Engineer: The target is the putative transcriptional regulator YdeE: MTIQQHSGFYVVGVAARTDNTAERNGKGKIGEIWHRLLRDNLAAKIPNKLGIDLIAVYTDYEKDHSGQYTYLLGLPVSSIHNVPAKFVAKHIPGGRYAVVTSNRGPVTKVVPETWQRIWSMSVAELGGTRSFRADYEVYDQRSADPEKAQIEVYVGLR

The starting nanobody, numbered sequentially like the target, is: QVQLVESGGGSVQAGGSLRLSCAASGVDGVILKMGWFRQAPGKQREFVAAIAMILNSTYYADSVKGRFTITRDNAKNTMYLQMDSLKPEDTAVYYCNALVMGFSGTSEKYWGQGTQVTVSS

A model of the two together, with the target as the first chain:
Amino acid sequence: MTIQQHSGFYVVGVAARTDNTAERNGKGKIGEIWHRLLRDNLAAKIPNKLGIDLIAVYTDYEKDHSGQYTYLLGLPVSSIHNVPAKFVAKHIPGGRYAVVTSNRGPVTKVVPETWQRIWSMSVAELGGTRSFRADYEVYDQRSADPEKAQIEVYVGLR
Amino acid sequence: QVQLVESGGGSVQAGGSLRLSCAASGVDGVILKMGWFRQAPGKQREFVAAIAMILNSTYYADSVKGRFTITRDNAKNTMYLQMDSLKPEDTAVYYCNALVMGFSGTSEKYWGQGTQVTVSS
Repeated sequence: MTIQQHSGFYVVGVAARTDNTAERNGKGKIGEIWHRLLRDNLAAKIPNKLGIDLIAVYTDYEKDHSGQYTYLLGLPVSSIHNVPAKFVAKHIPGGRYAVVTSNRGPVTKVVPETWQRIWSMSVAELGGTRSFRADYEVYDQRSADPEKAQIEVYVGLR
Repeated sequence: QVQLVESGGGSVQAGGSLRLSCAASGVDGVILKMGWFRQAPGKQREFVAAIAMILNSTYYADSVKGRFTITRDNAKNTMYLQMDSLKPEDTAVYYCNALVMGFSGTSEKYWGQGTQVTVSS
């Protein structure tokens, strides 16, 4: 686990409003968002792409991890100009982030496991107080095989 | 209920070609990966090729690299295996599988019934 500081950037993709209770109870939106992006190859239609890595964004928190938030799946972009109406743009603020690396394994297991670790960390262990402005997951080449995936979670700090 | 149906198997002479298809139906979720495995009599099922959806990555067993090509048609939930330069050693029952993430966020593998490929010398 490390602390990184970076400038802000935008992610463009498909988004939905949800919460962790709905996601655990089979009324969630995250699976549907992955389906929309992957089935229709919508990533190819995102303008101004900075690369091919997928970014999952948790933002617009009502409160903390127990409340509602917006989940967006998409790509980082150099500009939000001329974004088609079917896509949503979200800003990842510049600042400090705790970078928590998942174990290697099935993506559907290691991602939730990593969030459970994050939620169990003290402020000292995490390296700061969570800001709840934006958090994101990076799906780069290490996640290419969903059965042997490793991802990095960026947790926004105050 | 997820069902995988293979087709395109058959008999060919060494050096010939076959094209296998795997059609997925009843998918209530997201296909994350589809692949082909094969099993010769008396042997364990072995990996042949796969395609993973997150970054559109393809994977091949060393024994088939350069001879087999995996592709997919996302709109039809169908995966294809083009098998060229076939050898008697490729004789096996070929099974497709799919890794599906349900909308609840858990994943499960599904297997087809298999299609026989026989390559005679």

Analyst: All structures and binding effects here are computed, and only experiments could confirm them.

Engineer: What do N56Q and E108Y do to the starting nanobody?

Analyst: Predicted affinity decreases. In CDR2, the longer Q56 reaches a hydrogen bond with target N41, while CDR3 position 108 makes no steady contact before or after. Binder V30 also gains contact with target L38, so the contacts don't explain the loss. The starting design remains the template.

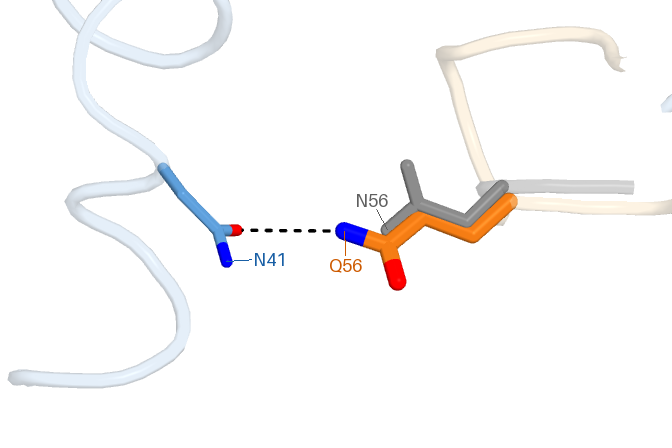
N56Q beside target N41, with the old side chain gray, the new one orange and target residues blue. Only one of the repeated predictions is pictured each time, with dashes for its possible hydrogen bonds; the text follows the consensus of the predictions, so the two can differ.

Engineer: How about G29E with F103Y?

Analyst: Computed binding goes down sharply, and no reliable pose emerges. In the template, the backbone of CDR1's G29 hydrogen-bonds to target H35, and CDR3's F103 lies against target G31 and E32. Replacing flexible glycine or adding a hydroxyl to that ring could each be responsible.

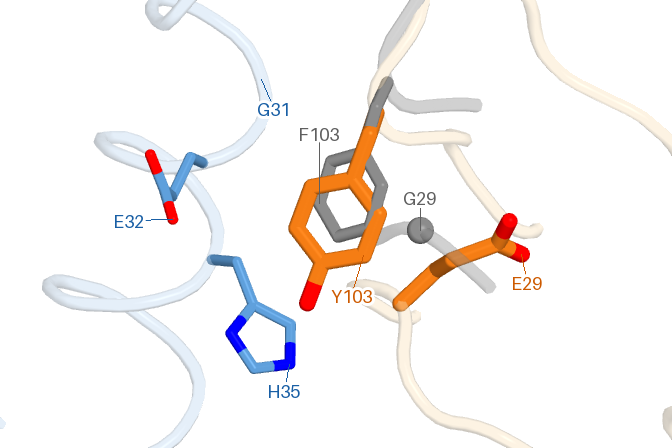
F103Y and G29E with target G31, E32 and H35.

Engineer: And G29K with L32M, both in CDR1?

Analyst: This mutant is a much poorer predicted binder and cannot be placed with confidence. The template's L32 rests on target P146, a nonpolar contact that may suit branched leucine better than methionine. Both charges have now fared badly at position 29, though neither was introduced alone.

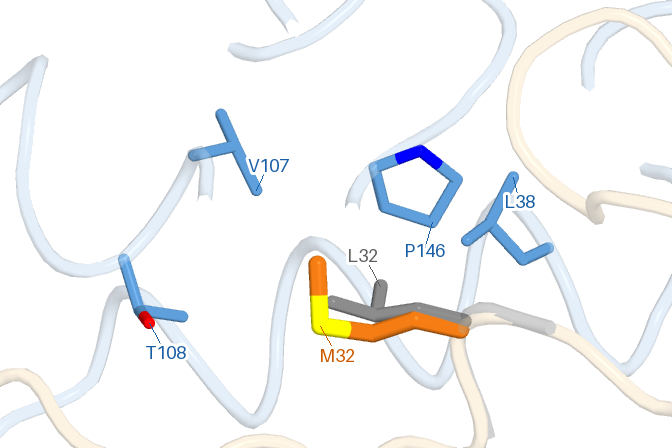
L32M with target L38, V107, T108 and P146.

Engineer: What happens with V30G and L99I?

Analyst: Predicted affinity falls steeply, leaving the pose uncertain. Binder V30 normally sits against W34 and H35 on a target helix, and glycine has no side chain to cover those rings. Isoleucine branches closer to the backbone, which might disturb the fit of CDR3's L99 against target P146 and E147.

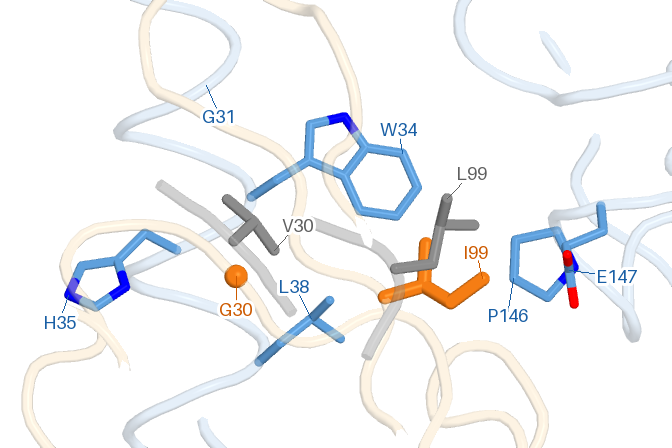
V30G and L99I with target W34, H35, P146 and E147.

Engineer: What about S57K and S107D?

Analyst: The modelled interface deteriorates. In CDR2, K57 leans on target A144, which serine only brushed. In CDR3, D107 keeps serine's hydrogen bond to target T108 but loses the packing against it, so close fit may matter there too.

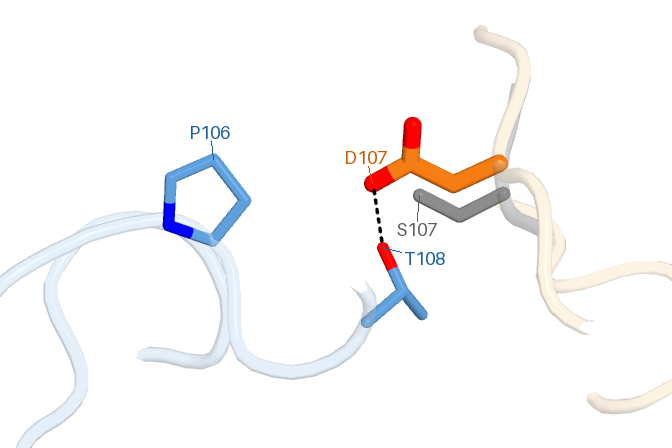
S107D with target P106 and T108.

Engineer: Suppose we take L55P with L99Q.

Analyst: Computed binding drops a long way, with no dependable pose. CDR2's L55 had nestled against target D140 and A144, and proline is shorter and constrains the backbone. Glutamine also puts a polar amide where L99 met target P146.

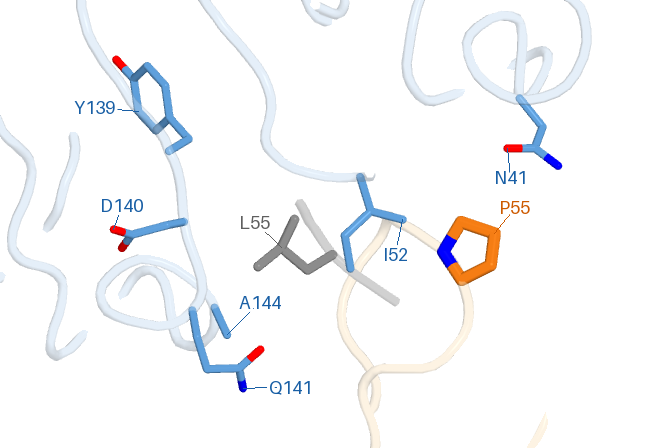
L55P, overlaid on the template's pose, with target D140, Q141 and A144.

Engineer: How do G29Y and G105S fare?

Analyst: Predicted affinity decreases. Binder Y29 only grazes target H35, and the backbone hydrogen bond is gone. In CDR3, S105 stays as marginal to target T108 as glycine was, so nothing evident compensates.

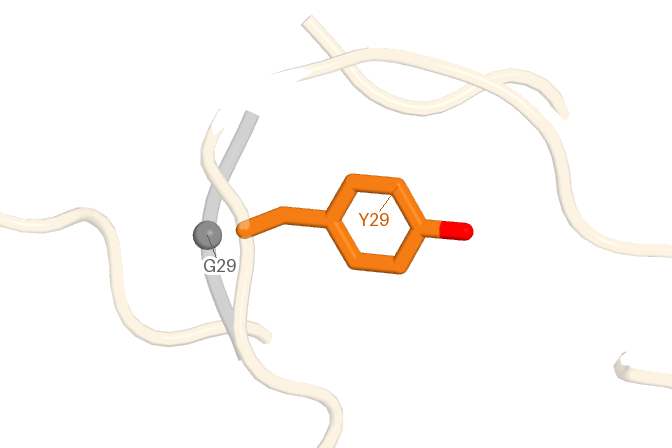
G29Y, with no target residue near enough to draw.

Engineer: And I54Q with S107A?

Analyst: The modelled interface deteriorates badly, and the pose becomes unreliable. CDR2's I54 supplied a hydrophobic surface for target W34, which glutamine would probably match poorly. Alanine removes the hydroxyl from S107, the hydrogen-bond partner of target T108. Either loss could matter.

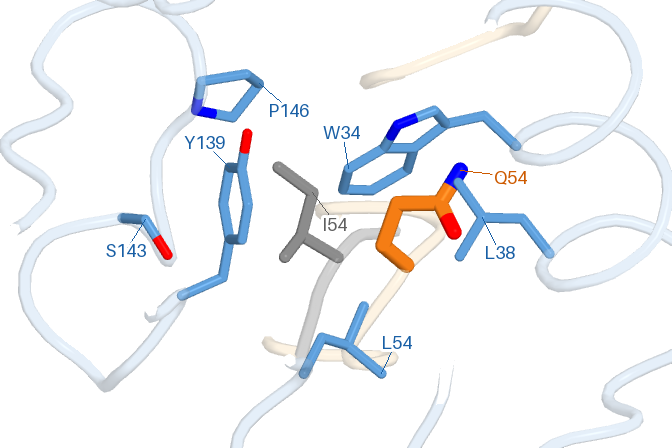
I54Q, overlaid on the template's pose, with target W34, L38 and Y139.

Engineer: What do L55Y and F103V give?

Analyst: A poorer predicted binder. Y55 keeps leucine's contacts, spreads onto target I52, D53 and Q141, and hydrogen-bonds to target D53 and the Y139 backbone. Binder V30 gains target L38 too. But the smaller V103 loses target E32 and scarcely reaches G31, which may outweigh those gains.

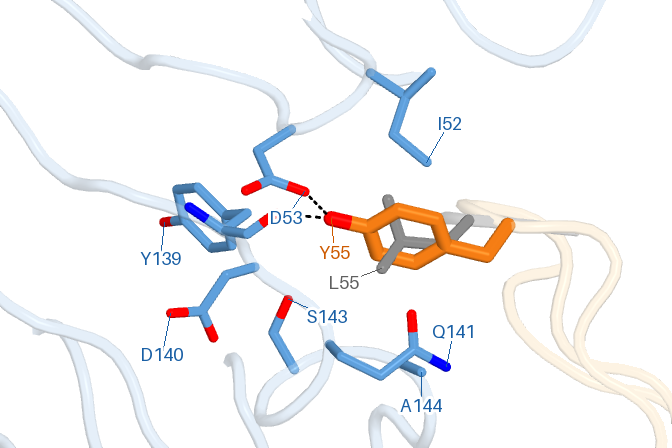
L55Y with target I52, D53, Y139, D140, Q141 and A144.

Engineer: What about M53T with G105L?

Analyst: Predicted affinity rises. In CDR2, T53 settles against target L38, which methionine hardly met. L105 trades glycine's glancing contact with target T108 for packing on target I30 and G31, plausibly burying more nonpolar surface. Either substitution could contribute, and both enter the template.

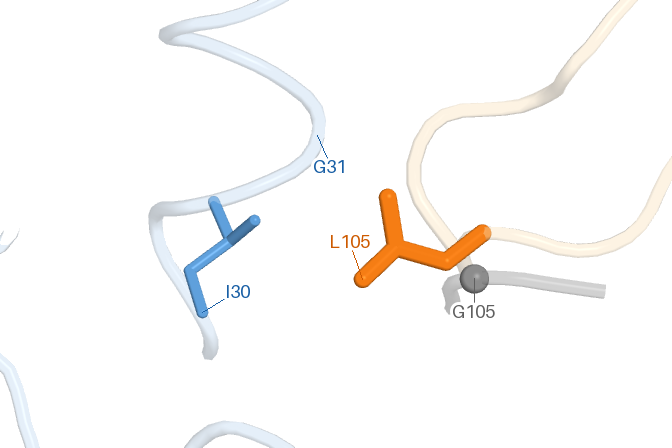
G105L with target I30 and G31.

Engineer: From there, what do M34Q and T53L do?

Analyst: The modelled interface improves, and this mutant becomes the template. The contacts don't show why. CDR1 position 34 has no steady target contact either way, L53 touches target L38 less than threonine did, and binder G29 loses its hydrogen bond to target H35. That bond therefore seems dispensable.

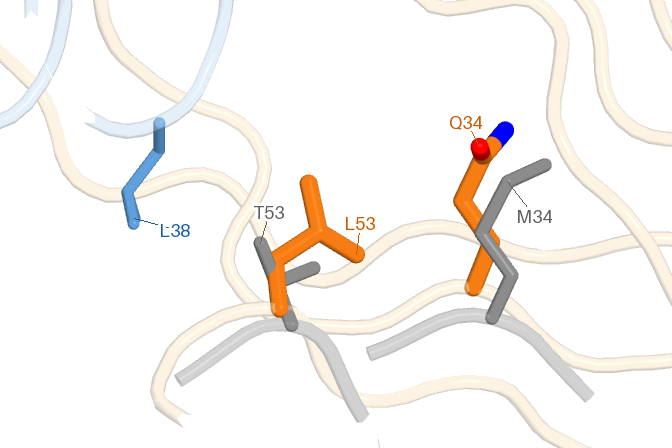
T53L and M34Q with target L38.

Engineer: And Q34M with L105G?

Analyst: Computed binding goes down a great deal. Glycine gives up leucine's hold on target I30 and merely skims target T108. Binder V30 also loses target L38, and S107 no longer packs against T108. This suggests L105 supports the wider interface, though position 34, still without steady contact, could act indirectly.

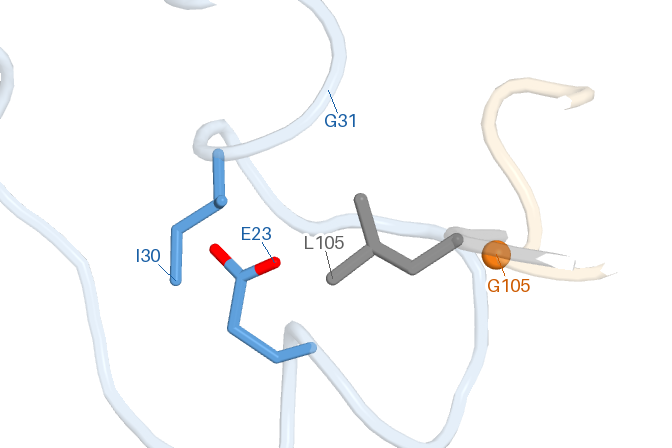
L105G with target E23, I30 and G31.

Engineer: How does A52S with F103G turn out?

Analyst: Predicted affinity falls. In CDR2, S52 adds a hydrogen bond to the target A144 backbone, where alanine made little contact, and binder I54 gains target P146. G103, however, leaves target G31 and E32 and only brushes G26. As with valine, losing the ring is a plausible cost.

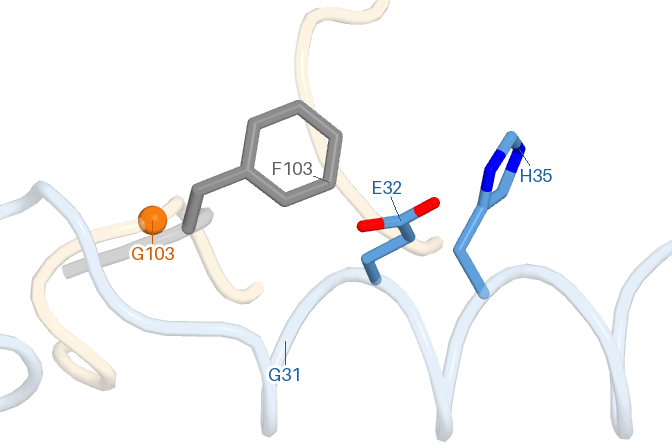
F103G with target G31, E32 and H35.

Engineer: What about I54Y and L99R?

Analyst: This is a far poorer predicted binder, with no trustworthy pose. The template's I54 fits against target W34 and Y139, where tyrosine may be too bulky. Arginine brings length and charge to where L99 meets target P146, a site that may prefer leucine's nonpolar shape.

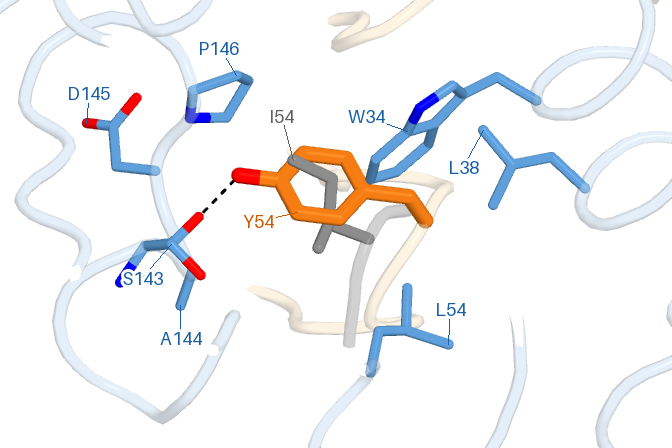
I54Y with target W34, L38 and P146.

Engineer: And A52P with Y59E, both in CDR2?

Analyst: Predicted affinity decreases markedly. P52 does pack against target A144, but E59 brings a negative charge close to target D145, which the template's tyrosine only skirts. Repulsion is a likely contributor, and proline may also strain the loop.

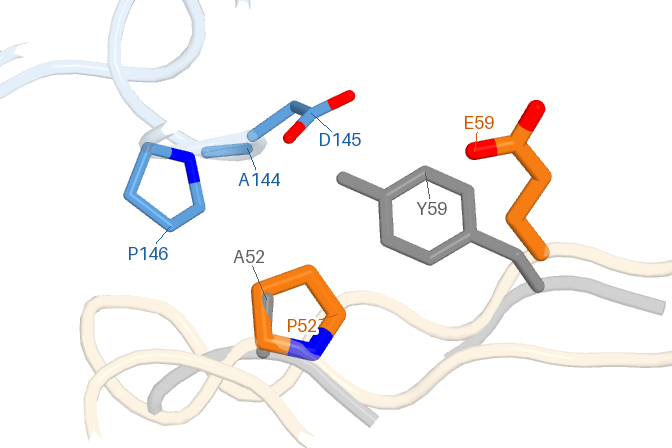
A52P and Y59E with target A144, D145 and P146.

Engineer: What do L105H and S107Q do?

Analyst: Computed binding goes down heavily, and the pose is unresolved. Histidine is a more polar partner than leucine for target I30, and glutamine may be too long to reproduce serine's snug hydrogen bond with target T108.

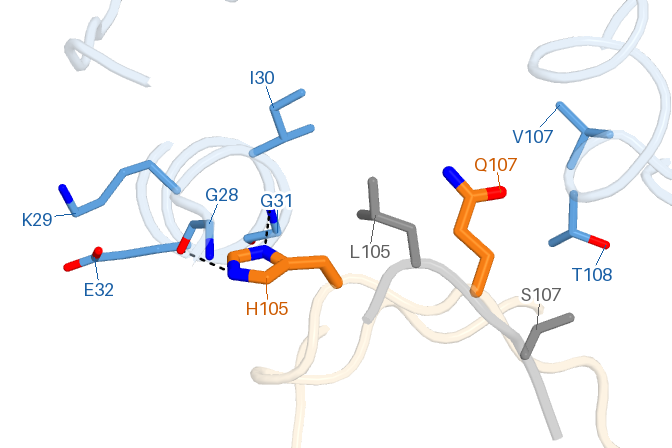
L105H and S107Q with target I30, G31 and T108.

Engineer: Which design is best overall?

Analyst: The template carrying M34Q, M53L and G105L. It is a far better predicted binder than the start, with a confidently modelled interface. Its sequence is: QVQLVESGGGSVQAGGSLRLSCAASGVDGVILKQGWFRQAPGKQREFVAAIALILNSTYYADSVKGRFTITRDNAKNTMYLQMDSLKPEDTAVYYCNALVMGFSLTSEKYWGQGTQVTVSS

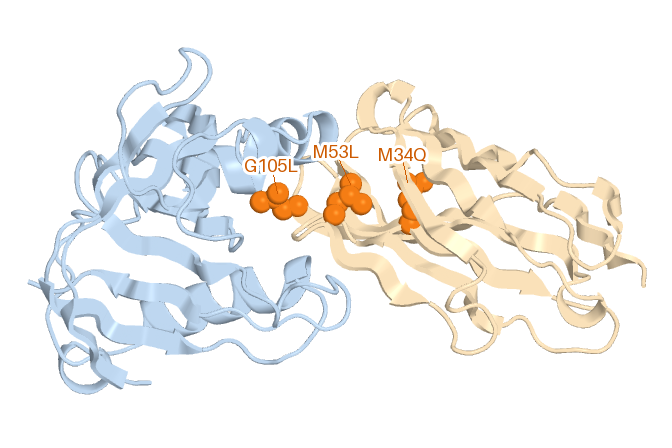
The final complex, with the target pale blue, the binder pale orange and side chains that differ from the start as orange spheres.

Engineer: So what does this target want from a binder?

Analyst: The predictions favor hydrophobic cover for its helices: binder V30 on target W34, H35 and L38, I54 on W34 and Y139, M101 on W34 and T108, F103 on G31 and E32, and L105 on I30. A small hydroxyl side chain, binder S107, suits target T108.

On the target's acidic loop, they favor binder leucines at 32 and 99 against P146, and at 55 against D140 and A144. Positive charge complements that loop, with binder K33 forming salt bridges to target D145 and E147, and K109 to E147, although neither lysine was varied. Binder Q34 and L53 are favored for reasons the contacts leave unclear.

Substitutions always came in pairs, so individual effects are inferred. Still, the predictions argue against shrinking binder positions 30, 103 or 105, putting polar groups at 54 or 99, replacing G29 or S107, or placing an acid near target D145. An extra hydrogen bond is no guarantee of higher predicted affinity, especially when packing is lost elsewhere.